Editing an antibody Fv against a Saprospirales plasmid stabilization protein

Target, plasmid stabilization protein from Saprospirales: MEPTYQIVLSSGAQQNLRDIYDYLHDHVSLETAEHVKEGLEAAIARLSQSPEANGLLKGHSSSIVYRRVLKWSYRIIFTIEEKQLIVVVIRVDNQKMSPSSLENLP

Starting heavy and light chains, each numbered sequentially: VH: EVQLVQSGPEVKKPGASIKVSCRASGYIKKFLPITWVRQAPGQGLEWMGWIIPATGTANSAQKFQGRVTMTTDTSTSTAYMEVRSLRSDDTAVYYCARSDSFFGPSHSLAYWGQGTLVTVSS VL: DIVMTQSPLSLPVTLGQPASISCRSSRGLNLPYVNDYLNWFQQRPGQSPRRLIHNVSNRSSGVPDRFSGSGSRTDFTLKISRVEAEDVGVYYCMQILFSPPTFGQGTKVEIK

Predicted starting complex, target first:
Amino acid sequence: MEPTYQIVLSSGAQQNLRDIYDYLHDHVSLETAEHVKEGLEAAIARLSQSPEANGLLKGHSSSIVYRRVLKWSYRIIFTIEEKQLIVVVIRVDNQKMSPSSLENLP
Amino acid sequence: EVQLVQSGPEVKKPGASIKVSCRASGYIKKFLPITWVRQAPGQGLEWMGWIIPATGTANSAQKFQGRVTMTTDTSTSTAYMEVRSLRSDDTAVYYCARSDSFFGPSHSLAYWGQGTLVTVSS
Amino acid sequence: DIVMTQSPLSLPVTLGQPASISCRSSRGLNLPYVNDYLNWFQQRPGQSPRRLIHNVSNRSSGVPDRFSGSGSRTDFTLKISRVEAEDVGVYYCMQILFSPPTFGQGTKVEIK
């Protein structure tokens, strides 16, 4: 009954995920990098179902409606294109970063 | 590298069902969609749908809704696609495919199975 | 659904000469923060499709540098700088930005 959404990663989000993995792999361990990768994969994959149930992103000046999912210290920022049944993941960042980082949202 | 190995060719009569399997070498990527694509003889590629193994979440083309069921068995790293109420125009090679990484587009179809010919004839 | 239209549908080419295949989408493959999700596939006779290009212009692993992709929004091009005998086959574009993903109808490349 509920529509199923296709997940699309922006170029920025793809780079964010690669940077997170590479940092953990290089500075922590392969095991930690794989664990974090799987957790982020799971959180993103769940957005195919009921993405609108996730909370709105606050603290940005854009007129575009952004939502977010939190996984550990990471924040997955996304939008919903309802007519085309897609979820666009815009950014994956560390939510303890400066609030000013949100001013660069598209 | 990932290898996707599909079940062998089959001949079916109209009204029957077919269940095609697609086994991934190594670990199935639980959160990357497995995509099904078919190709009728002499025709182009036609997207059928995808399934996310870990959640069972699936999406299929409108023309197949009600007739197609996609499932996975993560313990055997195998995806399945079943077409019910077969018609002669369901004769095609059926492919499974998958993206190469989480860090790229999930539906980019980097890896393809060898294809499964399904012939529907009376 | 997004319609992907390829041109030409049949492309006879001379060995060593360039070849070009056009793919046009019925809707711009862009959103404010997403760049074109357009892939190219090669299907040699009797074989499964093989991804050549992803994300418009990125060559997949093992693909010779004579293949290049370009374009944006609605208009995309696959180029082969110097056609070789092994390049015979059918080439498909595919958009994966909007649901459902859709293929072009294919371009058959043959050596004349």

All structures and binding effects described here were computed, and none was measured.

Round 1. Light L31N raised predicted affinity over the starting design. In CDR-L1, the leucine had only grazed target Glu81, Ile86 and Val88, whereas the asparagine hydrogen-bonded to Glu81. Light Tyr33 also gained a hydrogen bond to target Tyr66, although heavy Phe102 lost contact with target Ile44. An amide probably suited the nearby carboxylate better than a loosely held hydrocarbon. This design became the current lead.

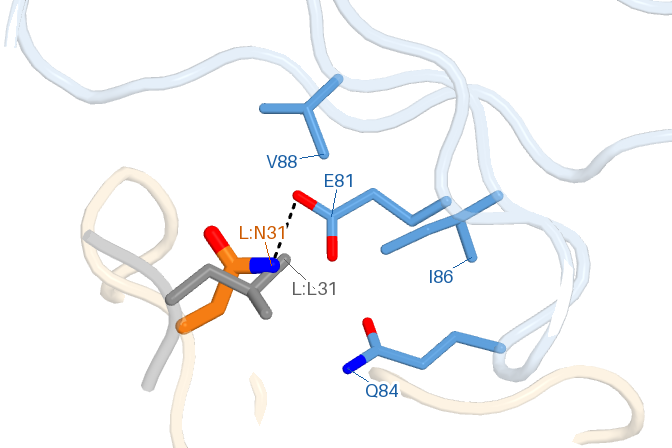
Light L31N near target Glu81, Gln84, Ile86 and Val88, with the old side chain gray, the new one orange and target residues blue. Dashes in these pictures mark polar contacts in a single prediction; the text follows the consensus of the predictions, so the two can differ.

Round 2. With heavy K29Y, the design was predicted to bind worse than the current lead. The CDR-H1 lysine had made no lasting contact with the target, and the tyrosine merely brushed target Lys37 and Glu41. These contacts did not explain the decline, and the lysine stayed.

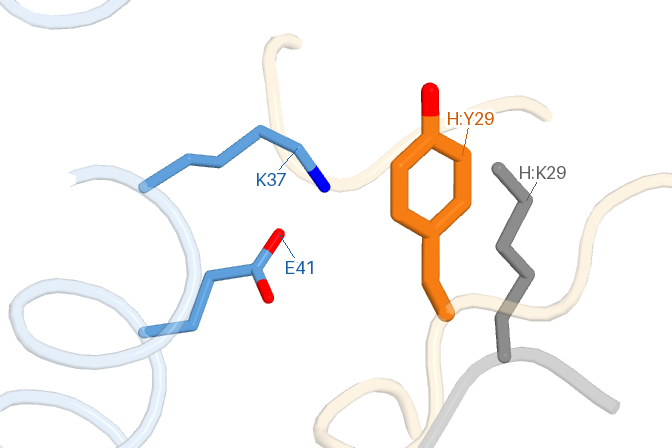
Heavy K29Y beside target Lys37 and Glu41.

Round 3. Predicted affinity fell sharply with light S99T. The CDR-L3 serine had rested against target Gln6 and Leu85 and shared a backbone hydrogen bond with target Gln84. Threonine kept only the Leu85 contact, while light Asn31 lost its bond to target Glu81 and light Val34 left target Val88. The extra methyl group may have displaced a closely fitted loop. The edit was dropped.

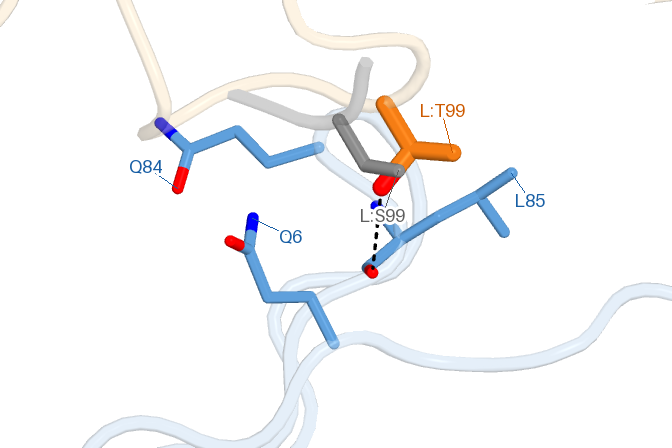
Light S99T with target Gln6, Gln84 and Leu85.

Round 4. Heavy P105F gave much higher predicted affinity. Proline at this CDR-H3 position had reached only target Ile7, but phenylalanine lay against target strand residues Ile7 and Leu9 and helix residues Glu41, Ile44 and Ala45. The ring appeared to fill a largely hydrophobic space between strand and helix. Backbone hydrogen bonds also formed from heavy Phe102 to target Lys37 and from light Tyr33 to target Ser11, though light Val34 lost target Val88. The edit joined light L31N in the current lead.

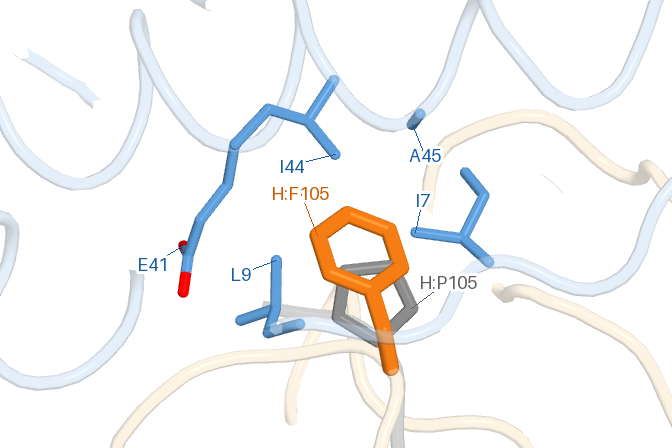
Heavy P105F among target Ile7, Leu9, Glu41, Ile44 and Ala45.

Round 5. After heavy G104H, the modelled interface deteriorated greatly. The glycine backbone in CDR-H3 had hydrogen-bonded to target Glu41. Histidine bonded to both target Lys37 and Glu41, but heavy Phe102 lost its backbone bond to Lys37 and its contact with target Tyr21, and heavy Phe103 lost target Leu17. Making room for a side chain probably disturbed the loop more than the new contacts could repay. Glycine was retained.

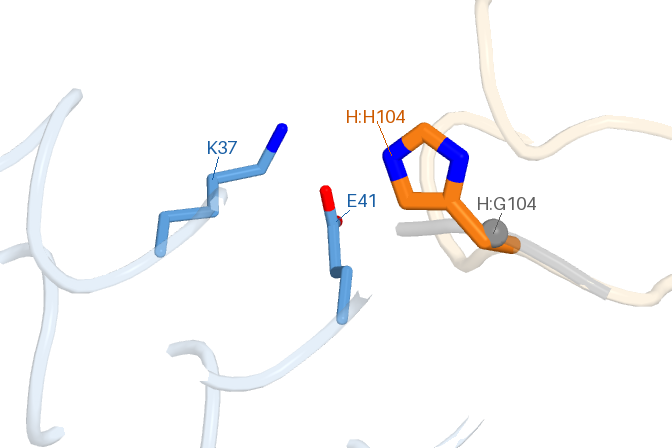
Heavy G104H next to target Lys37 and Glu41.

Round 6. Heavy T57A was predicted to be neutral. The CDR-H2 threonine had skimmed target Thr4, Ser48 and Gln49, and alanine stayed loosely near Thr4 and Ser48. The backbone of heavy Ala58 gained a hydrogen bond to Thr4. The threonine side chain seemed to contribute little, and the current lead stood.

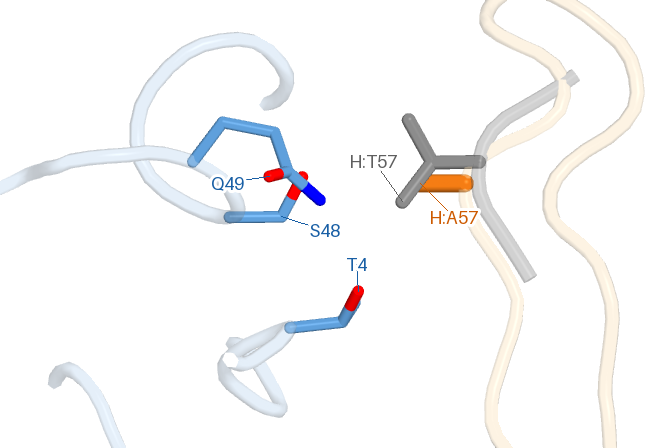
Heavy T57A near target Thr4, Ser48 and Gln49.

Round 7. Light Y33N left predicted affinity about the same. The CDR-L1 tyrosine had hydrogen-bonded to target Tyr66 and, through the backbone, Ser11, while leaning on target Val88, Ile90 and Pro106. Asparagine kept only Ile90. New contacts, from light Val34 to Val88 and light Leu97 to target Gln84, may have compensated, and light Asn31 switched its bond from target Glu81 to Gln84. The edit was not kept.

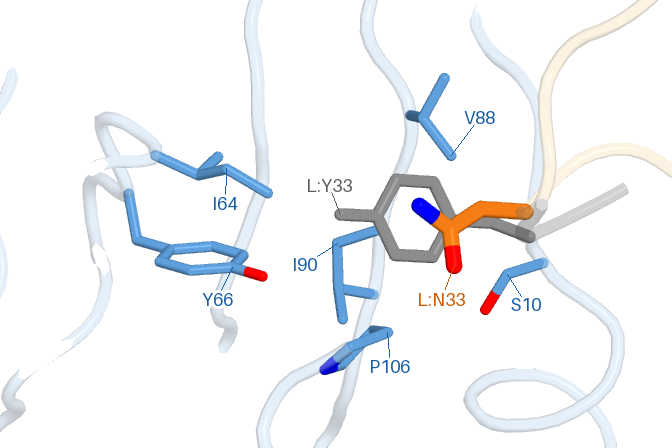
Light Y33N with target Tyr66, Val88, Ile90 and Pro106.

Round 8. The design carrying light F98L was predicted to bind about as well as the current lead. Both side chains sat against target Gln84, suggesting that this CDR-L3 contact did not require an aromatic ring. Phenylalanine remained.

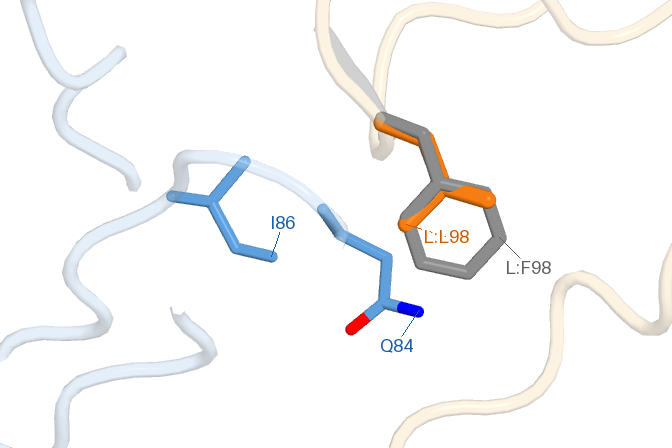
Light F98L beside target Gln84 and Ile86.

Round 9. Heavy G104I was predicted to be strongly deleterious. Isoleucine pressed against target Glu41 and Ile44, but the glycine's backbone bond to Glu41 disappeared. Target Lys37 also lost its bond to the heavy Phe102 backbone and its contact with heavy Phe103. Since both polar and hydrophobic replacements had fared poorly, the loop likely depended on glycine's small size or backbone freedom. The edit was discarded.

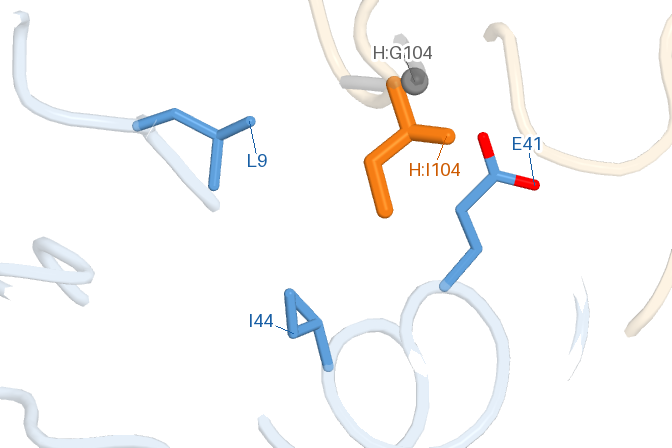
Heavy G104I with target Leu9, Glu41 and Ile44.

Round 10. Predicted affinity was lower with light Y33P. Proline touched target Ser10, Ile90 and Pro106, giving up the tyrosine's bonds to target Ser11 and Tyr66 and its contact with Val88. Gains at light Tyr37 and Leu97 did not make up the difference. Asparagine had shed the same interactions without a penalty, so proline's constraint on the backbone was a more plausible cause. Tyrosine stayed.

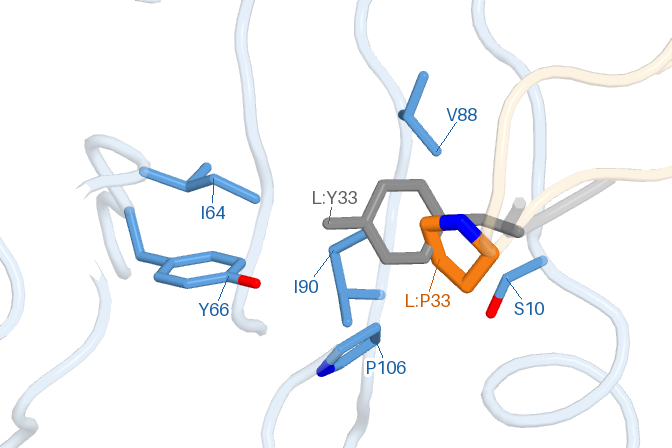
Light Y33P near target Ser10, Tyr66, Val88, Ile90 and Pro106.

Round 11. Heavy H107L made no appreciable difference to predicted affinity. Leucine took over the CDR-H3 histidine's contact with target Gln6, and the light Leu97 backbone gained a hydrogen bond to that glutamine. The imidazole's polarity appeared dispensable. The current lead was unchanged.

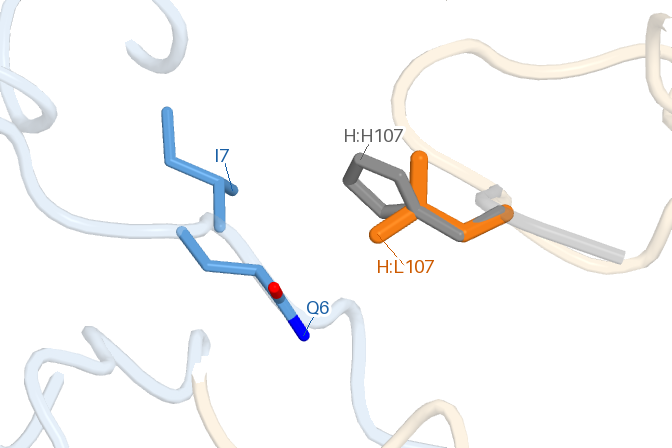
Heavy H107L beside target Gln6 and Ile7.

Round 12. With heavy F102Y, predicted affinity held roughly steady. The CDR-H3 phenylalanine had lain against target Arg18, Tyr21 and Lys37. Tyrosine added hydrogen bonds to target Tyr21 and Glu34 but lost the Arg18 contact and the backbone bond to Lys37. The gains and losses may have cancelled, and the edit was not carried forward.

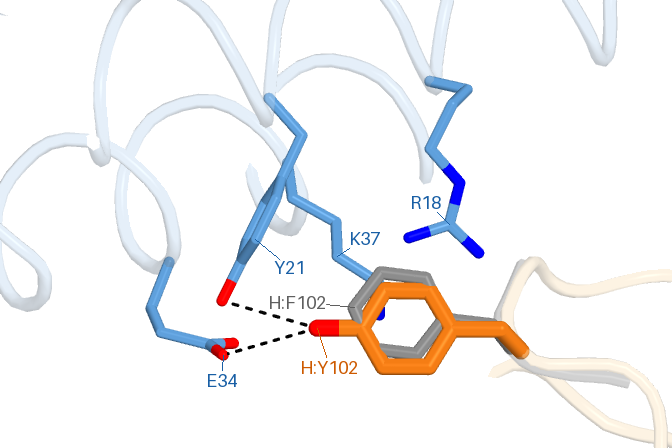
Heavy F102Y among target Arg18, Tyr21, Glu34 and Lys37.

Round 13. Heavy T57I was neutral in the prediction. Isoleucine settled against target Ser48 and Gln49 more firmly than threonine had. Among other shifts, light Val34 regained target Val88, light Asn31 traded target Glu81 for Gln84, and light Tyr33 lost its backbone bond to target Ser11. Neither shrinking nor enlarging heavy Thr57 had mattered much, suggesting a tolerant position, and threonine was kept.

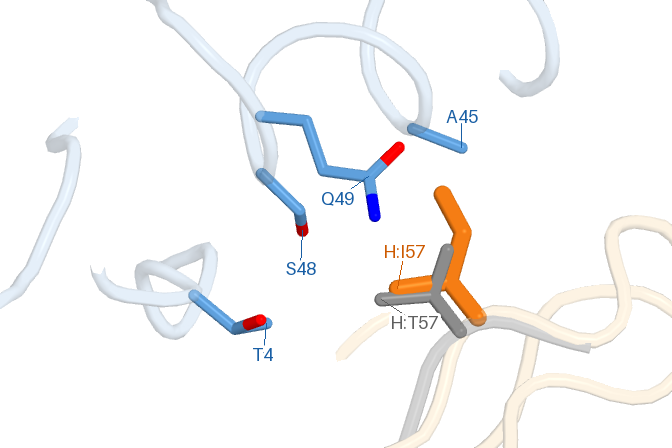
Heavy T57I with target Thr4, Ala45, Ser48 and Gln49.

Round 14. Heavy F105S was predicted to bind far worse than the current lead. Serine made no stable contact where the ring had spanned target Ile7, Leu9, Glu41, Ile44 and Ala45. Heavy Phe102 also came away from target Tyr21 and Lys37, and heavy Lys29 ended up near the like charge of Lys37. A small polar side chain apparently could neither fill the hydrophobic space nor anchor the loop. Phenylalanine was retained.

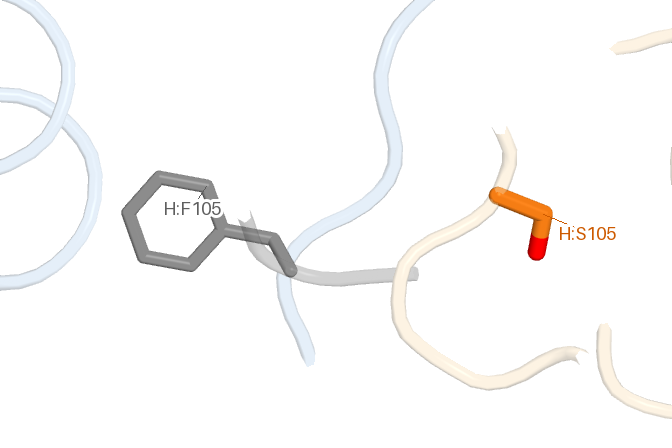
Heavy F105S, with the old binder laid onto the new pose and no target residue close enough to draw.

Round 15. Predicted affinity barely moved with light N31Y. Tyrosine preserved the asparagine's hydrogen bonding to target Glu81, added a bond to target Thr79 and rested against Glu81 and Val88. Light Tyr33, however, lost its interactions with target Tyr66, Val88 and Ile90, so the two rings may have competed for the same surface. Asparagine stayed.

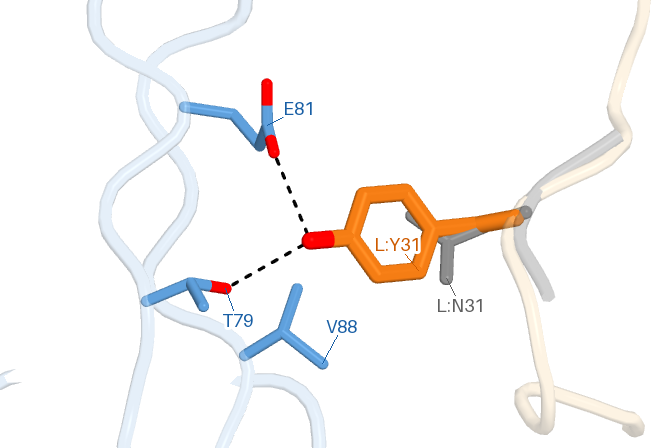
Light N31Y near target Thr79, Glu81 and Val88.

Round 16. Light Y33F left the modelled interface about as good as before. Phenylalanine lacked the tyrosine's bonds to target Ser11 and Tyr66 but lay against target Ile64 and Tyr66 as well as Val88, Ile90 and Pro106. Light Asn31 lost its bond to target Glu81. Broader nonpolar contact possibly offset the missing hydrogen bonds. The edit was not adopted.

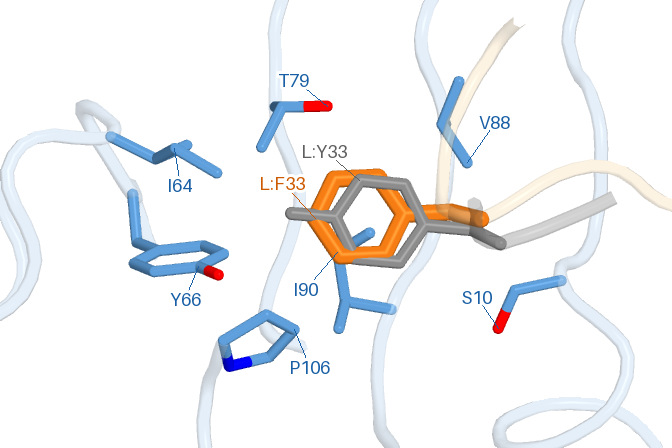
Light Y33F among target Ile64, Tyr66, Val88, Ile90 and Pro106.

The best design was the one from round 4, carrying light L31N and heavy P105F. It was predicted to bind far better than the start, and its interface was modelled with confidence.

Final sequences: VH: EVQLVQSGPEVKKPGASIKVSCRASGYIKKFLPITWVRQAPGQGLEWMGWIIPATGTANSAQKFQGRVTMTTDTSTSTAYMEVRSLRSDDTAVYYCARSDSFFGFSHSLAYWGQGTLVTVSS VL: DIVMTQSPLSLPVTLGQPASISCRSSRGLNNPYVNDYLNWFQQRPGQSPRRLIHNVSNRSSGVPDRFSGSGSRTDFTLKISRVEAEDVGVYYCMQILFSPPTFGQGTKVEIK

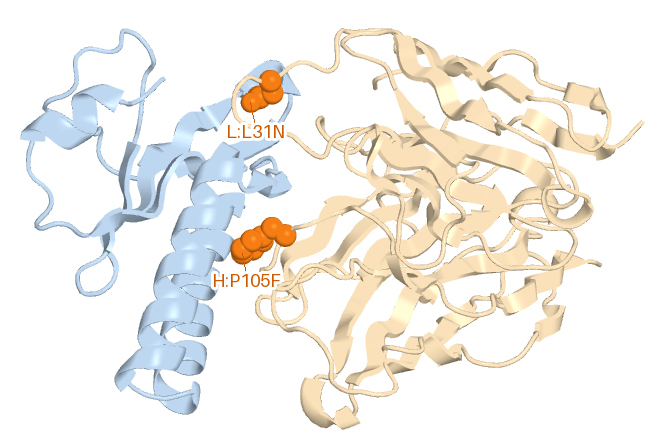
The whole final complex, with the target pale blue, the binder pale orange and the side chains from light L31N and heavy P105F as orange spheres.

Against this target, the predictions favored above all a large hydrophobic side chain at heavy 105, where phenylalanine covered target Ile7, Leu9, Ile44 and Ala45. They also favored glycine at heavy 104, serine at light 99, and a hydrogen-bonding side chain at light 31 facing target Glu81, with asparagine and tyrosine serving about equally. Heavy Lys30, salt-bridged to target Glu38, and the rings of heavy Phe31, Trp50 and Phe103 also formed part of the interface, but were never varied.

Either phenylalanine or tyrosine suited heavy 102. Heavy 57, heavy 107 and light 98 tolerated the replacements tried, as did light 33 apart from proline. The changes to avoid for predicted affinity were bulk at heavy 104, a small polar residue at heavy 105, branching at light 99, proline at light 33 and tyrosine at heavy 29. Extra contacts at an edited position often brought no predicted benefit when neighboring residues lost theirs.